# Reading the interface between a minibinder and a RidA family protein

The surface this binder covers lies on a RidA family protein from Pedobacter. It takes in a largely hydrophobic helix near the target's N-terminus, a proline-containing loop, a helical face rich in polar side chains, and a neighboring patch with aromatic residues. The binder, a 79-residue minibinder, meets this surface with three strands, two helices and several loops.

Target sequence: MKKISITAIAILFSIASYAQNLNDKPFSAFREAGGLIFLSGQVGVPAPSFDQEVNQVFEKINTILISAGSSMDKIITVTVYLKDFGQYAKFNTLYKNYFKPPFPSRTCIGIAHLPQKASVEITVTARK

Starting binder sequence: DEDYTPVYPFLMADGRLVVRVYGKIESPEKKREMERLARELAEKLAKRLGAKGIDFEVVSHPNHPFSDEEVLERLRRLL

In silico complex, binder last:
């Protein structure tokens, strides 16, 4: 088990608390029930490229999970919405960088539109 | 969307600690300073978390709500 300093934990919580502030939105960043954490879908726009959009989505998911007392390795299911399914192979290559086996269960669906002109939206459910 | 955080540390599955910084990038000088601070933050967090390595990236985001100096200040506070 890796040692984590109190200062490193405080830095991560500081960033997580800041990113969690969605005060004017009609939805929560996450809700908690039955030992599970349910995240709202995350988009990574505006972003300069599809790769950075995907990176930013996972960065946002990680931030919310930390603020909820969870972590990326506790994700049990992932739902992916892609606007351009021609990016599916590239998406999978980027996706693998964020998970260790066993991978979460996954649904990946092509769609016509996402908010904020996003190319990707991802939601997750994680254990607490 | 206005809910944009400019600095994201992330412990990747391969064990690298990656710090991504999003900013307008008003000049090459500002970019280099952001890179220097991002690397320093990645090194600090990697040491404390026992990461296998580091990486960092400064990503140009022209419509970012923070000025480059505000992004730099946030990086400095994290160090």
């Amino acid at each position: 088990m890796k040692k984590i300093s109190i200062t490193a934990i405080a830095i991560l919580f500081s960033i997580a608390s800041y990113a969690q502030n969605l005060n004017d939105k009609p939805f929560s960043a996450f809700r908690e029930a039955g030992g599970l954490i349910f995240l709202s879908g995350q988009v990574g726009v505006p972003a300069p490229s599809f790769d950075q959009e995907v990176n930013q989505v996972f960065e946002k998911i990680n931030t919310i999970l930390i603020s909820a007392g969870s972590s990326m390795d506790k994700i049990i299911t992932v739902t992916v919405y892609l606007k351009d399914f021609g990016q599916y192979a590239k998406f999978n290559t980027l996706y693998k960088n964020y998970f260790k086996p066993p991978f979460p269960s996954r649904t990946c669906i092509g769609i016509a539109h996402l908010p904020q002109k996003a190319s990707v939206e991802i939601t997750v459910t994680a254990r607490k | 969307d206005e809910d944009y955080t400019p600095v994201y540390p992330f412990l990747m599955a391969d064990g690298r600690l990656v710090v991504r910084v999003y900013g307008k990038i008003e000049s090459p000088e500002k970019k280099r300073e952001m890179e220097r601070l991002a690397r320093e933050l990645a090194e600090k967090l990697a040491k404390r978390l026992g990461a296998k390595g580091i990486d960092f990236e400064v990503v140009s985001h022209p419509n970012h709500p923070f000025s480059d100096e505000e992004v730099l200040e946030r990086l400095r506070r994290l160090l």

All structures and binding effects described here come from computation, with none measured in an experiment. Each step makes one substitution in the binder and compares the result with the reference, the best design up to that point.

## The binder's first and second strands

What happens when Y22E puts an acid on the binder's second strand? It is expected to hurt badly. In the starting design, Tyr22 lies against the target's Gln56 and Glu59 and forms a hydrogen bond with Glu59. With glutamate there, the model cannot place the binder reliably. Losing the ring and bringing a negative charge toward Glu59 may both contribute, and the starting design remains the reference.

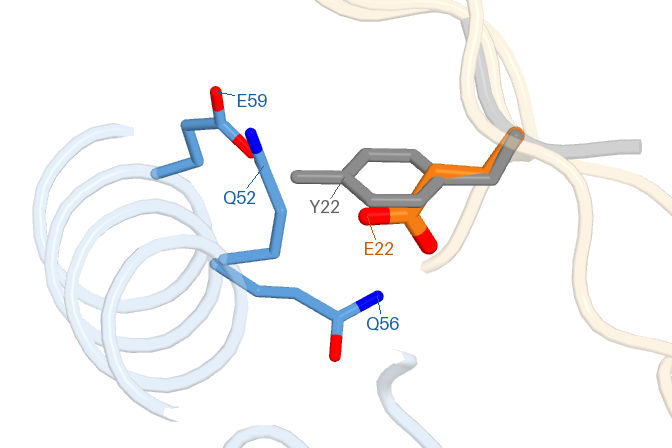
Y22E, laid onto the earlier pose, is shown with the old side chain in gray, the new one in orange and the target's Gln52, Gln56 and Glu59 in blue. Throughout, dashed lines are the polar contacts of just the one model drawn; the description keeps to bonds found in a majority of the models.

How does Y8G, on the first strand, fare? By the model, this variant is far less likely to bind. The binder's Tyr8 rests on the target's Glu59 and Lys60, whose side chains offer nonpolar carbons beneath their charged tips. Glycine has nothing to cover them with and may also loosen the strand. No dependable pose emerges.

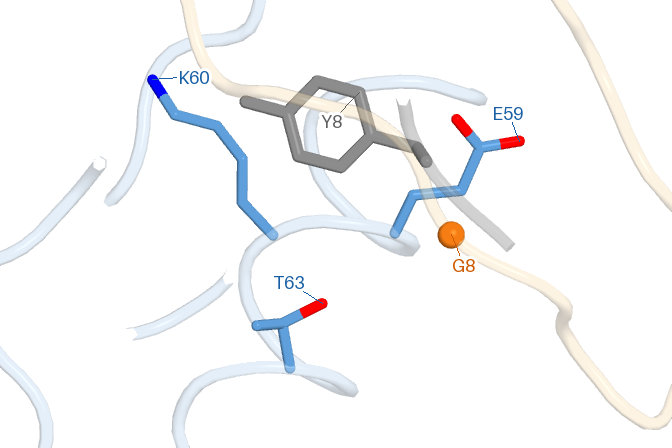
Y8G is shown with the target's Glu59, Lys60 and Thr63.

What does Y8L do at the same position? It too is expected to hurt greatly, and the binder's placement is again uncertain. Leucine is hydrophobic, but it is branched and shorter than tyrosine. The result suggests that covering the target's Glu59 and Lys60 depends on shape and reach as well as on nonpolar character.

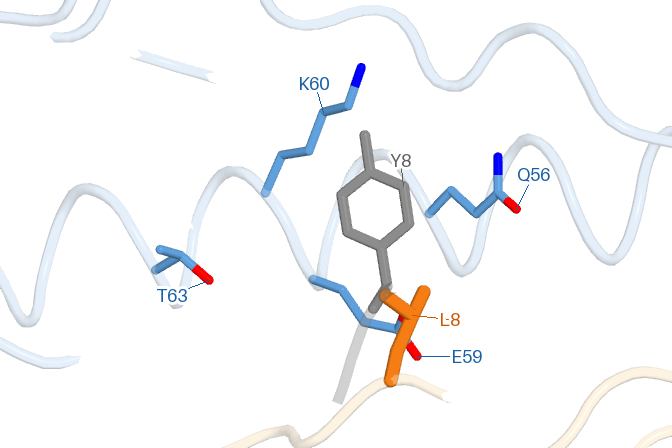
Y8L is shown with the target's Gln56, Glu59, Lys60 and Thr63.

And what of Y8F? The model finds it plainly less likely to bind, though the drop is smaller than with glycine or leucine. Phe8 still touches the target's Glu59 but no longer Lys60. Elsewhere, the binder's His61 loses its hydrogen bond to the backbone of the target's Pro46, and the binder's Arg74 loses both its hydrogen bond and its packing with the target's Tyr18. A ring appears to do part of the job, with the hydroxyl perhaps adding reach or suiting the polar surroundings. Tyr8 stays.

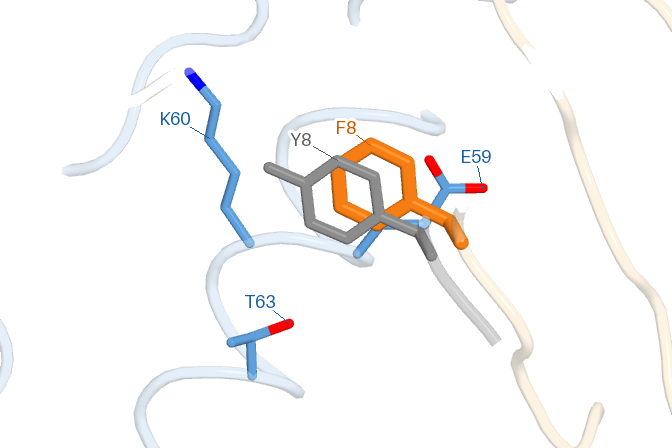
Y8F is shown with the target's Glu59, Lys60 and Thr63.

## The second and third strands and the N-terminal loop

What follows from V59I, on the binder's third strand? This substitution is expected to help a great deal, and it is carried forward as the new reference. Both valine and isoleucine sit against the target's Pro48 and Gln52. Isoleucine keeps the branching that suits a strand and adds a carbon, so it plausibly fills the space more snugly. The binder's His64 also gains contact with the target's Pro46. The hydrogen bonds from the binder's His61 to Pro46 and from its Arg74 to Tyr18 disappear, so neither seems essential.

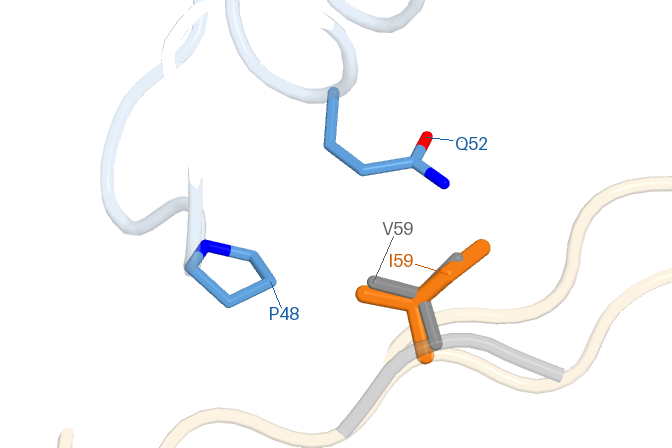
V59I is shown with the target's Pro48 and Gln52.

How does Y22K compare with this reference? By the model, it is much less likely to bind. Lys22 forms a salt bridge with the target's Glu59 and a hydrogen bond with Gln56, but the tyrosine's packing on both is gone and the binder shifts. The binder's Tyr8, Arg20 and His64 lose their packing against the target's Lys60, Glu59 and Pro46, respectively. Since either charge does poorly at position 22, the ring probably matters for seating the binder, and a salt bridge does not replace it.

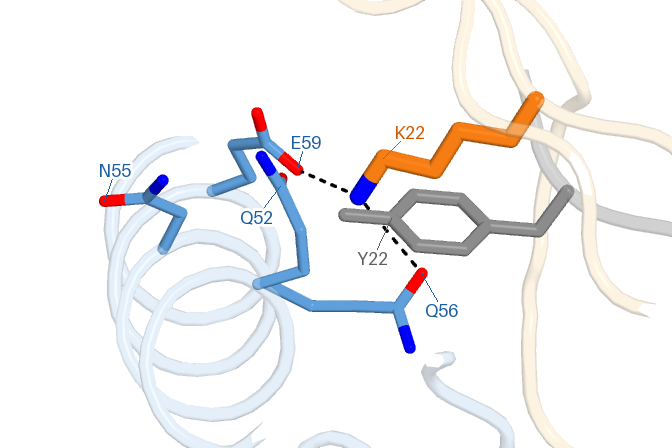
Y22K is shown with the target's Gln52, Asn55, Gln56 and Glu59.

What is the effect of E2D, in the binder's N-terminal loop? It is expected to make no real difference. Glu2 only grazes the target's Leu22, Asn23 and Asp24, and the shorter aspartate keeps no consistent contact. There seems to be little to lose here, and the reference is unchanged.

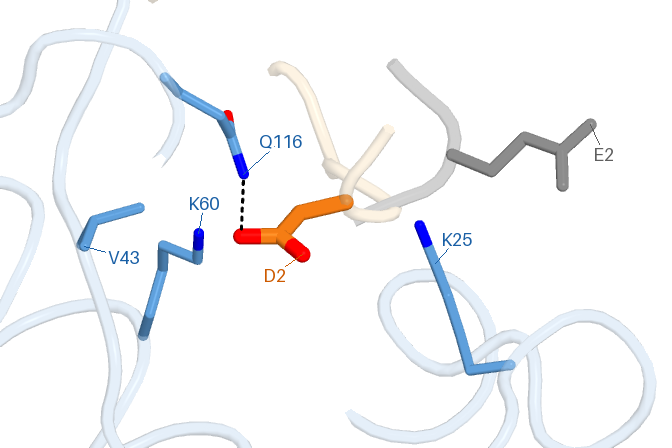
E2D is shown with the target's Lys25, Val43, Lys60 and Gln116, with the old binder laid onto the new pose.

Where does R20H leave the design? The model makes it far less likely to bind. From the second strand, the binder's Arg20 lies along the target's Asn55 and Glu59, forms a salt bridge with Glu59 and donates a hydrogen bond to Tyr98. Histidine is shorter and mostly uncharged at neutral pH, so it probably cannot reproduce this network. The variant has no trustworthy pose.

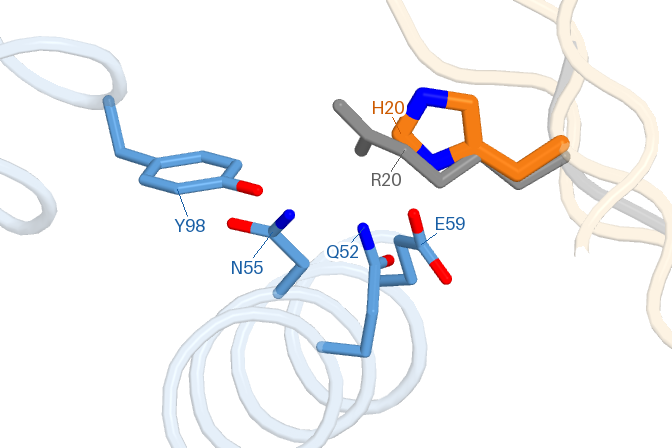
R20H is shown with the target's Gln52, Asn55, Glu59 and Tyr98.

What comes of H61N, on the third strand? A large loss in predicted binding follows. The binder's His61 rests on the target's Pro46 and Ala47, whereas Asn61 trades that packing for a hydrogen bond to the Pro46 backbone. The binder's His64 leaves Pro46 to touch the target's Val45 and hydrogen-bond with Gln56. Meanwhile, the binder's Ile59 loses contact with Pro48, and its Glu57 loses a hydrogen bond to the target's Gln52. The new polar contacts apparently fail to make up for the disturbed fit along this strand.

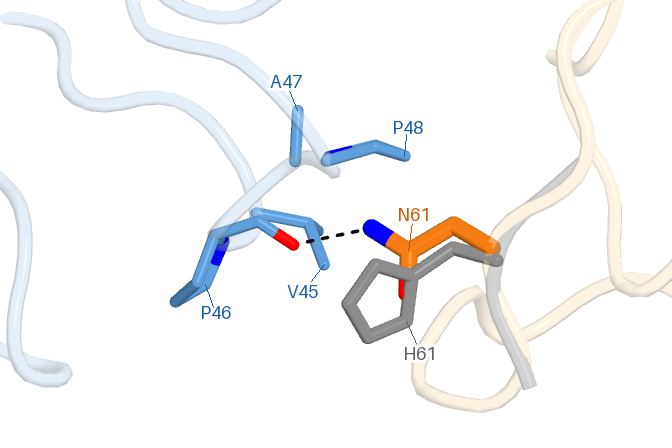
H61N is shown with the target's Val45, Pro46, Ala47 and Pro48.

How does the binder respond to H61Y? This substitution is expected to hurt severely, and the model settles on no reliable arrangement. Tyrosine offers a ring, but it may be too large for the spot histidine occupies against the target's Pro46 and Ala47. Taken with the asparagine result, this points to a preference for a compact ring, so His61 is kept.

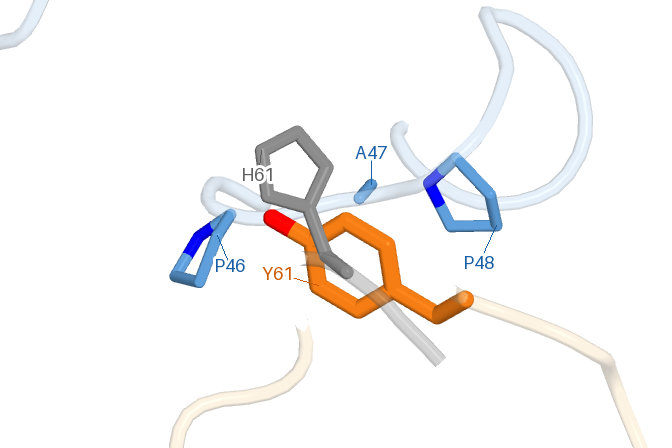
H61Y is shown with the target's Pro46, Ala47 and Pro48.

What does E2F bring to the N-terminal loop? By the model, the variant is about as likely to bind as the reference. Phe2 reaches the target's Ala29, where glutamate only brushed Leu22, Asn23 and Asp24. A lone hydrophobic contact from a presumably mobile chain end seems to count for little, and the substitution is not adopted.

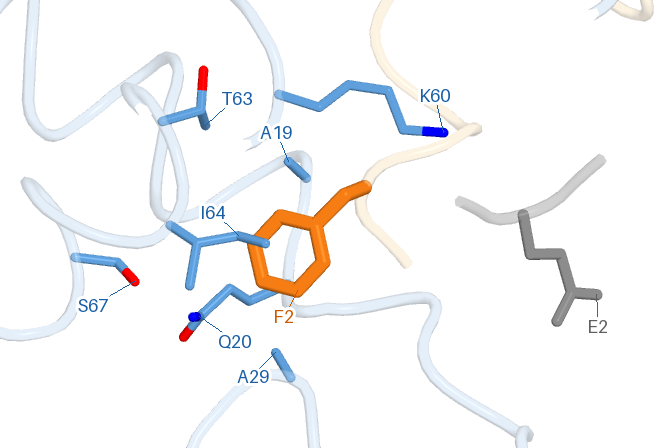
E2F is shown with target residues including Ala19, Gln20, Ala29 and Lys60, with the old binder laid onto the new pose.

What is the outcome of R20Y? The binder becomes much less likely to bind, by the model, and its position on the target is left in doubt. Tyrosine is long and can form hydrogen bonds, but it cannot supply arginine's salt bridge to the target's Glu59, and its rigid ring may fit poorly between Asn55 and Tyr98. Both replacements at position 20 suggest a need for a long, flexible, positive side chain, although they do not separate charge from shape.

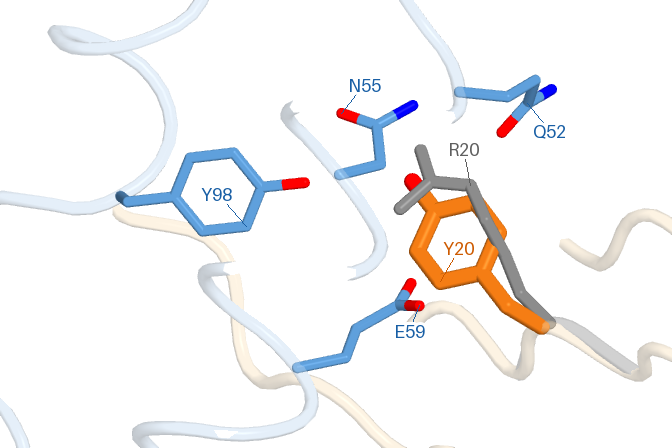
R20Y, laid onto the earlier pose, is shown with the target's Gln52, Asn55, Glu59 and Tyr98.

How does D3N play out? It is expected neither to help nor to hurt. The binder's Asp3 has only glancing contact with the target's Leu22, Lys25 and Lys60, while Asn3 settles against Leu22. The binder's Asp1 also comes near the target's Asp24, pairing like charges. These small changes may cancel or may simply carry little weight. The reference keeps Asp3.

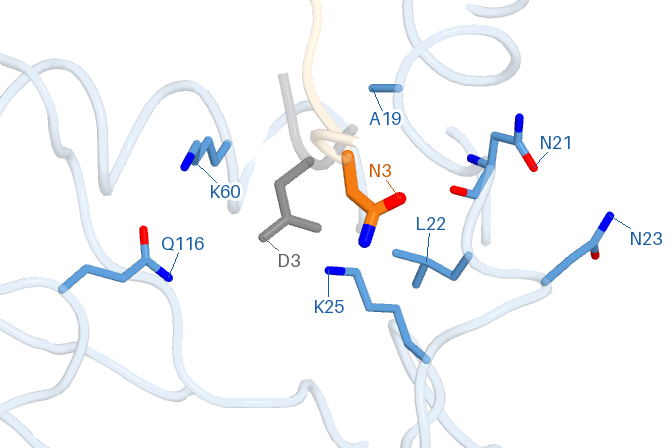
D3N is shown with target residues including Leu22, Asn23, Lys25 and Lys60.

## The first strand, second helix and N-terminal loop

What does F10M do on the first strand? It is expected to help, plainly though less than V59I, and the design with V59I+F10M becomes the reference. Met10 touches the same target residues as Phe10: Glu59, Asn62, Met72 and Tyr98. The binder's Ala13 also gains packing against Tyr98. With the partners of position 10 unchanged, the contacts explain the gain only in part. A slimmer, more flexible side chain may fit this partly polar hollow better and let the adjoining loop settle.

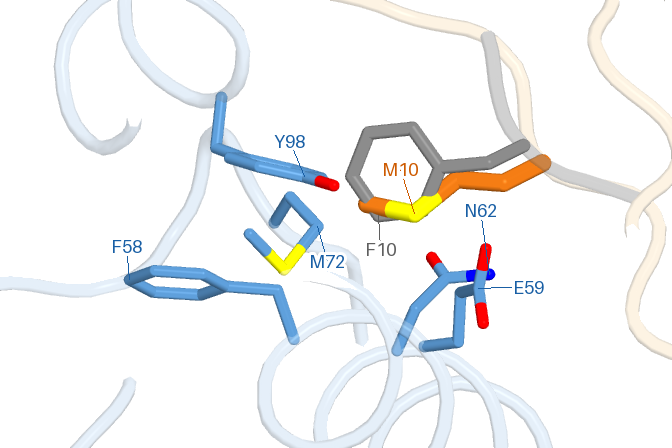
F10M is shown with the target's Phe58, Glu59, Asn62, Met72 and Tyr98.

What about D68E, in the binder's second helix? The model sees essentially no change in the likelihood of binding. Neither aspartate nor glutamate makes lasting contact with the target from this position, and the charge stays the same. The substitution is left behind.

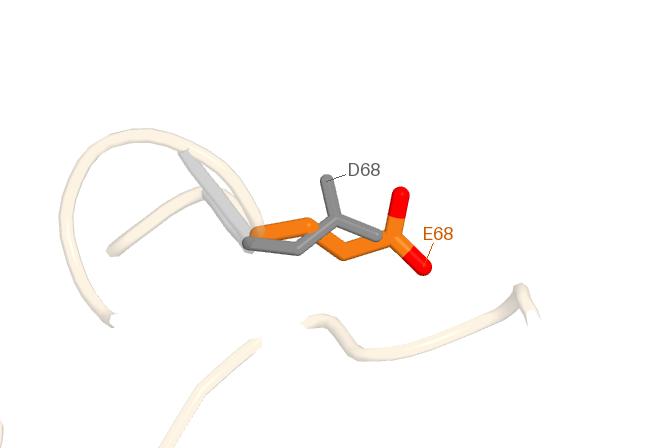
D68E is shown, with no target residue close enough to be drawn.

What does E2D do now that the reference carries Met10? Once again, it is expected to have little effect. In this reference Glu2 has no regular partner on the target, and Asp2 merely skims Leu22. The repeat supports the view that position 2 contributes little, and Glu2 remains.

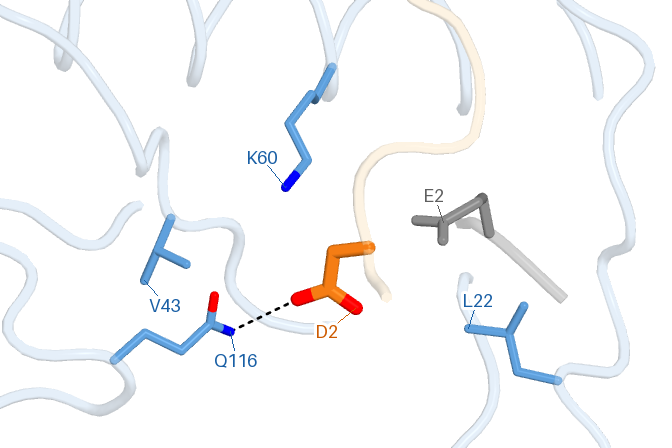
E2D is shown with the target's Leu22, Val43, Lys60 and Gln116, with the old binder laid onto the new pose.

How does T5S, in the same loop, turn out? By the model, binding is about as likely as before. The binder's Thr5 leans on the target's Tyr18 and Ala19, and serine, which lacks the methyl group, does not hold those contacts. That packing therefore appears dispensable, but removing it gains nothing, and the reference keeps Thr5.

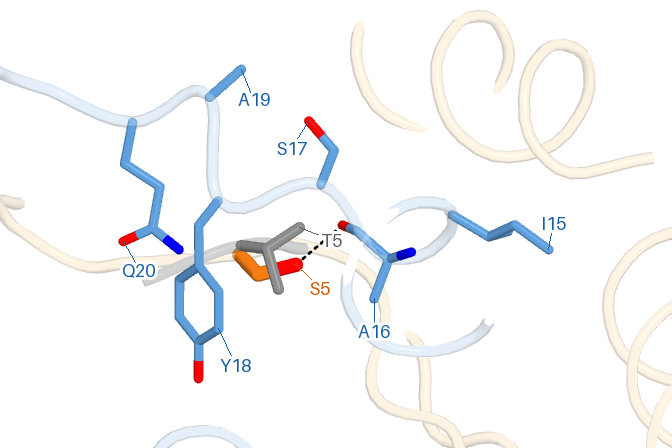
T5S is shown with target residues including Ile15, Tyr18 and Ala19.

## The whole interface

The best design overall carries V59I+F10M. By the model, it is far more likely to bind than the starting design, and its interface is predicted with confidence.

Final binder sequence: DEDYTPVYPMLMADGRLVVRVYGKIESPEKKREMERLARELAEKLAKRLGAKGIDFEVISHPNHPFSDEEVLERLRRLL

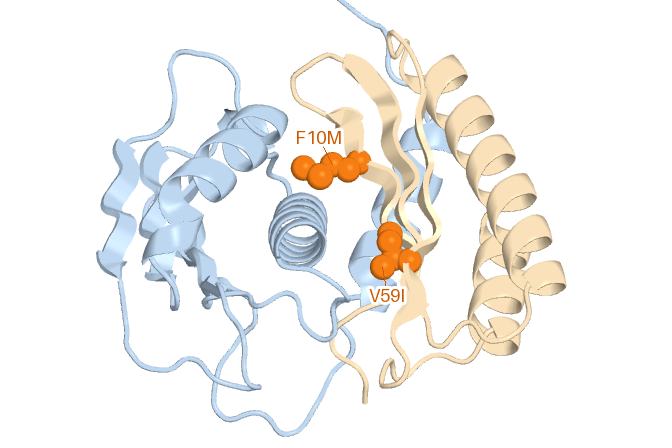
The whole final complex is shown with the target in pale blue, the binder in pale orange and the side chains that differ from the start as orange spheres.

The predictions favor a binder that surrounds the target's Glu59 with well-fitted side chains. That means tyrosine at binder position 8 to span Glu59 and Lys60, tyrosine at 22 to cover Gln56 and hydrogen-bond with Glu59, and arginine at 20 to link Glu59 with Tyr98. At position 10, methionine is preferred to phenylalanine beside the target's Met72 and Tyr98. Around the target's Pro46, Ala47 and Pro48, the model favors isoleucine over valine at binder position 59 and the compact histidine ring at 61.

Other contacts are present but untested. The binder's Pro9, Leu45, Leu49 and Leu78 meet the target's hydrophobic N-terminal stretch, and its Met12 and Ala13 lie against the target's Asn97 and Tyr98, with Ala13 making a backbone hydrogen bond to Asn97. Binder positions 2, 3, 5 and 68 tolerate the substitutions tried, with no predicted benefit.

The predictions argue against shrinking Tyr8, placing either charge at position 22, exchanging Arg20 for a ring, or swapping His61 for a smaller amide or a bulkier aromatic. On this surface, they favor modest refinements of nonpolar fit over new polar contacts that come at the cost of existing packing.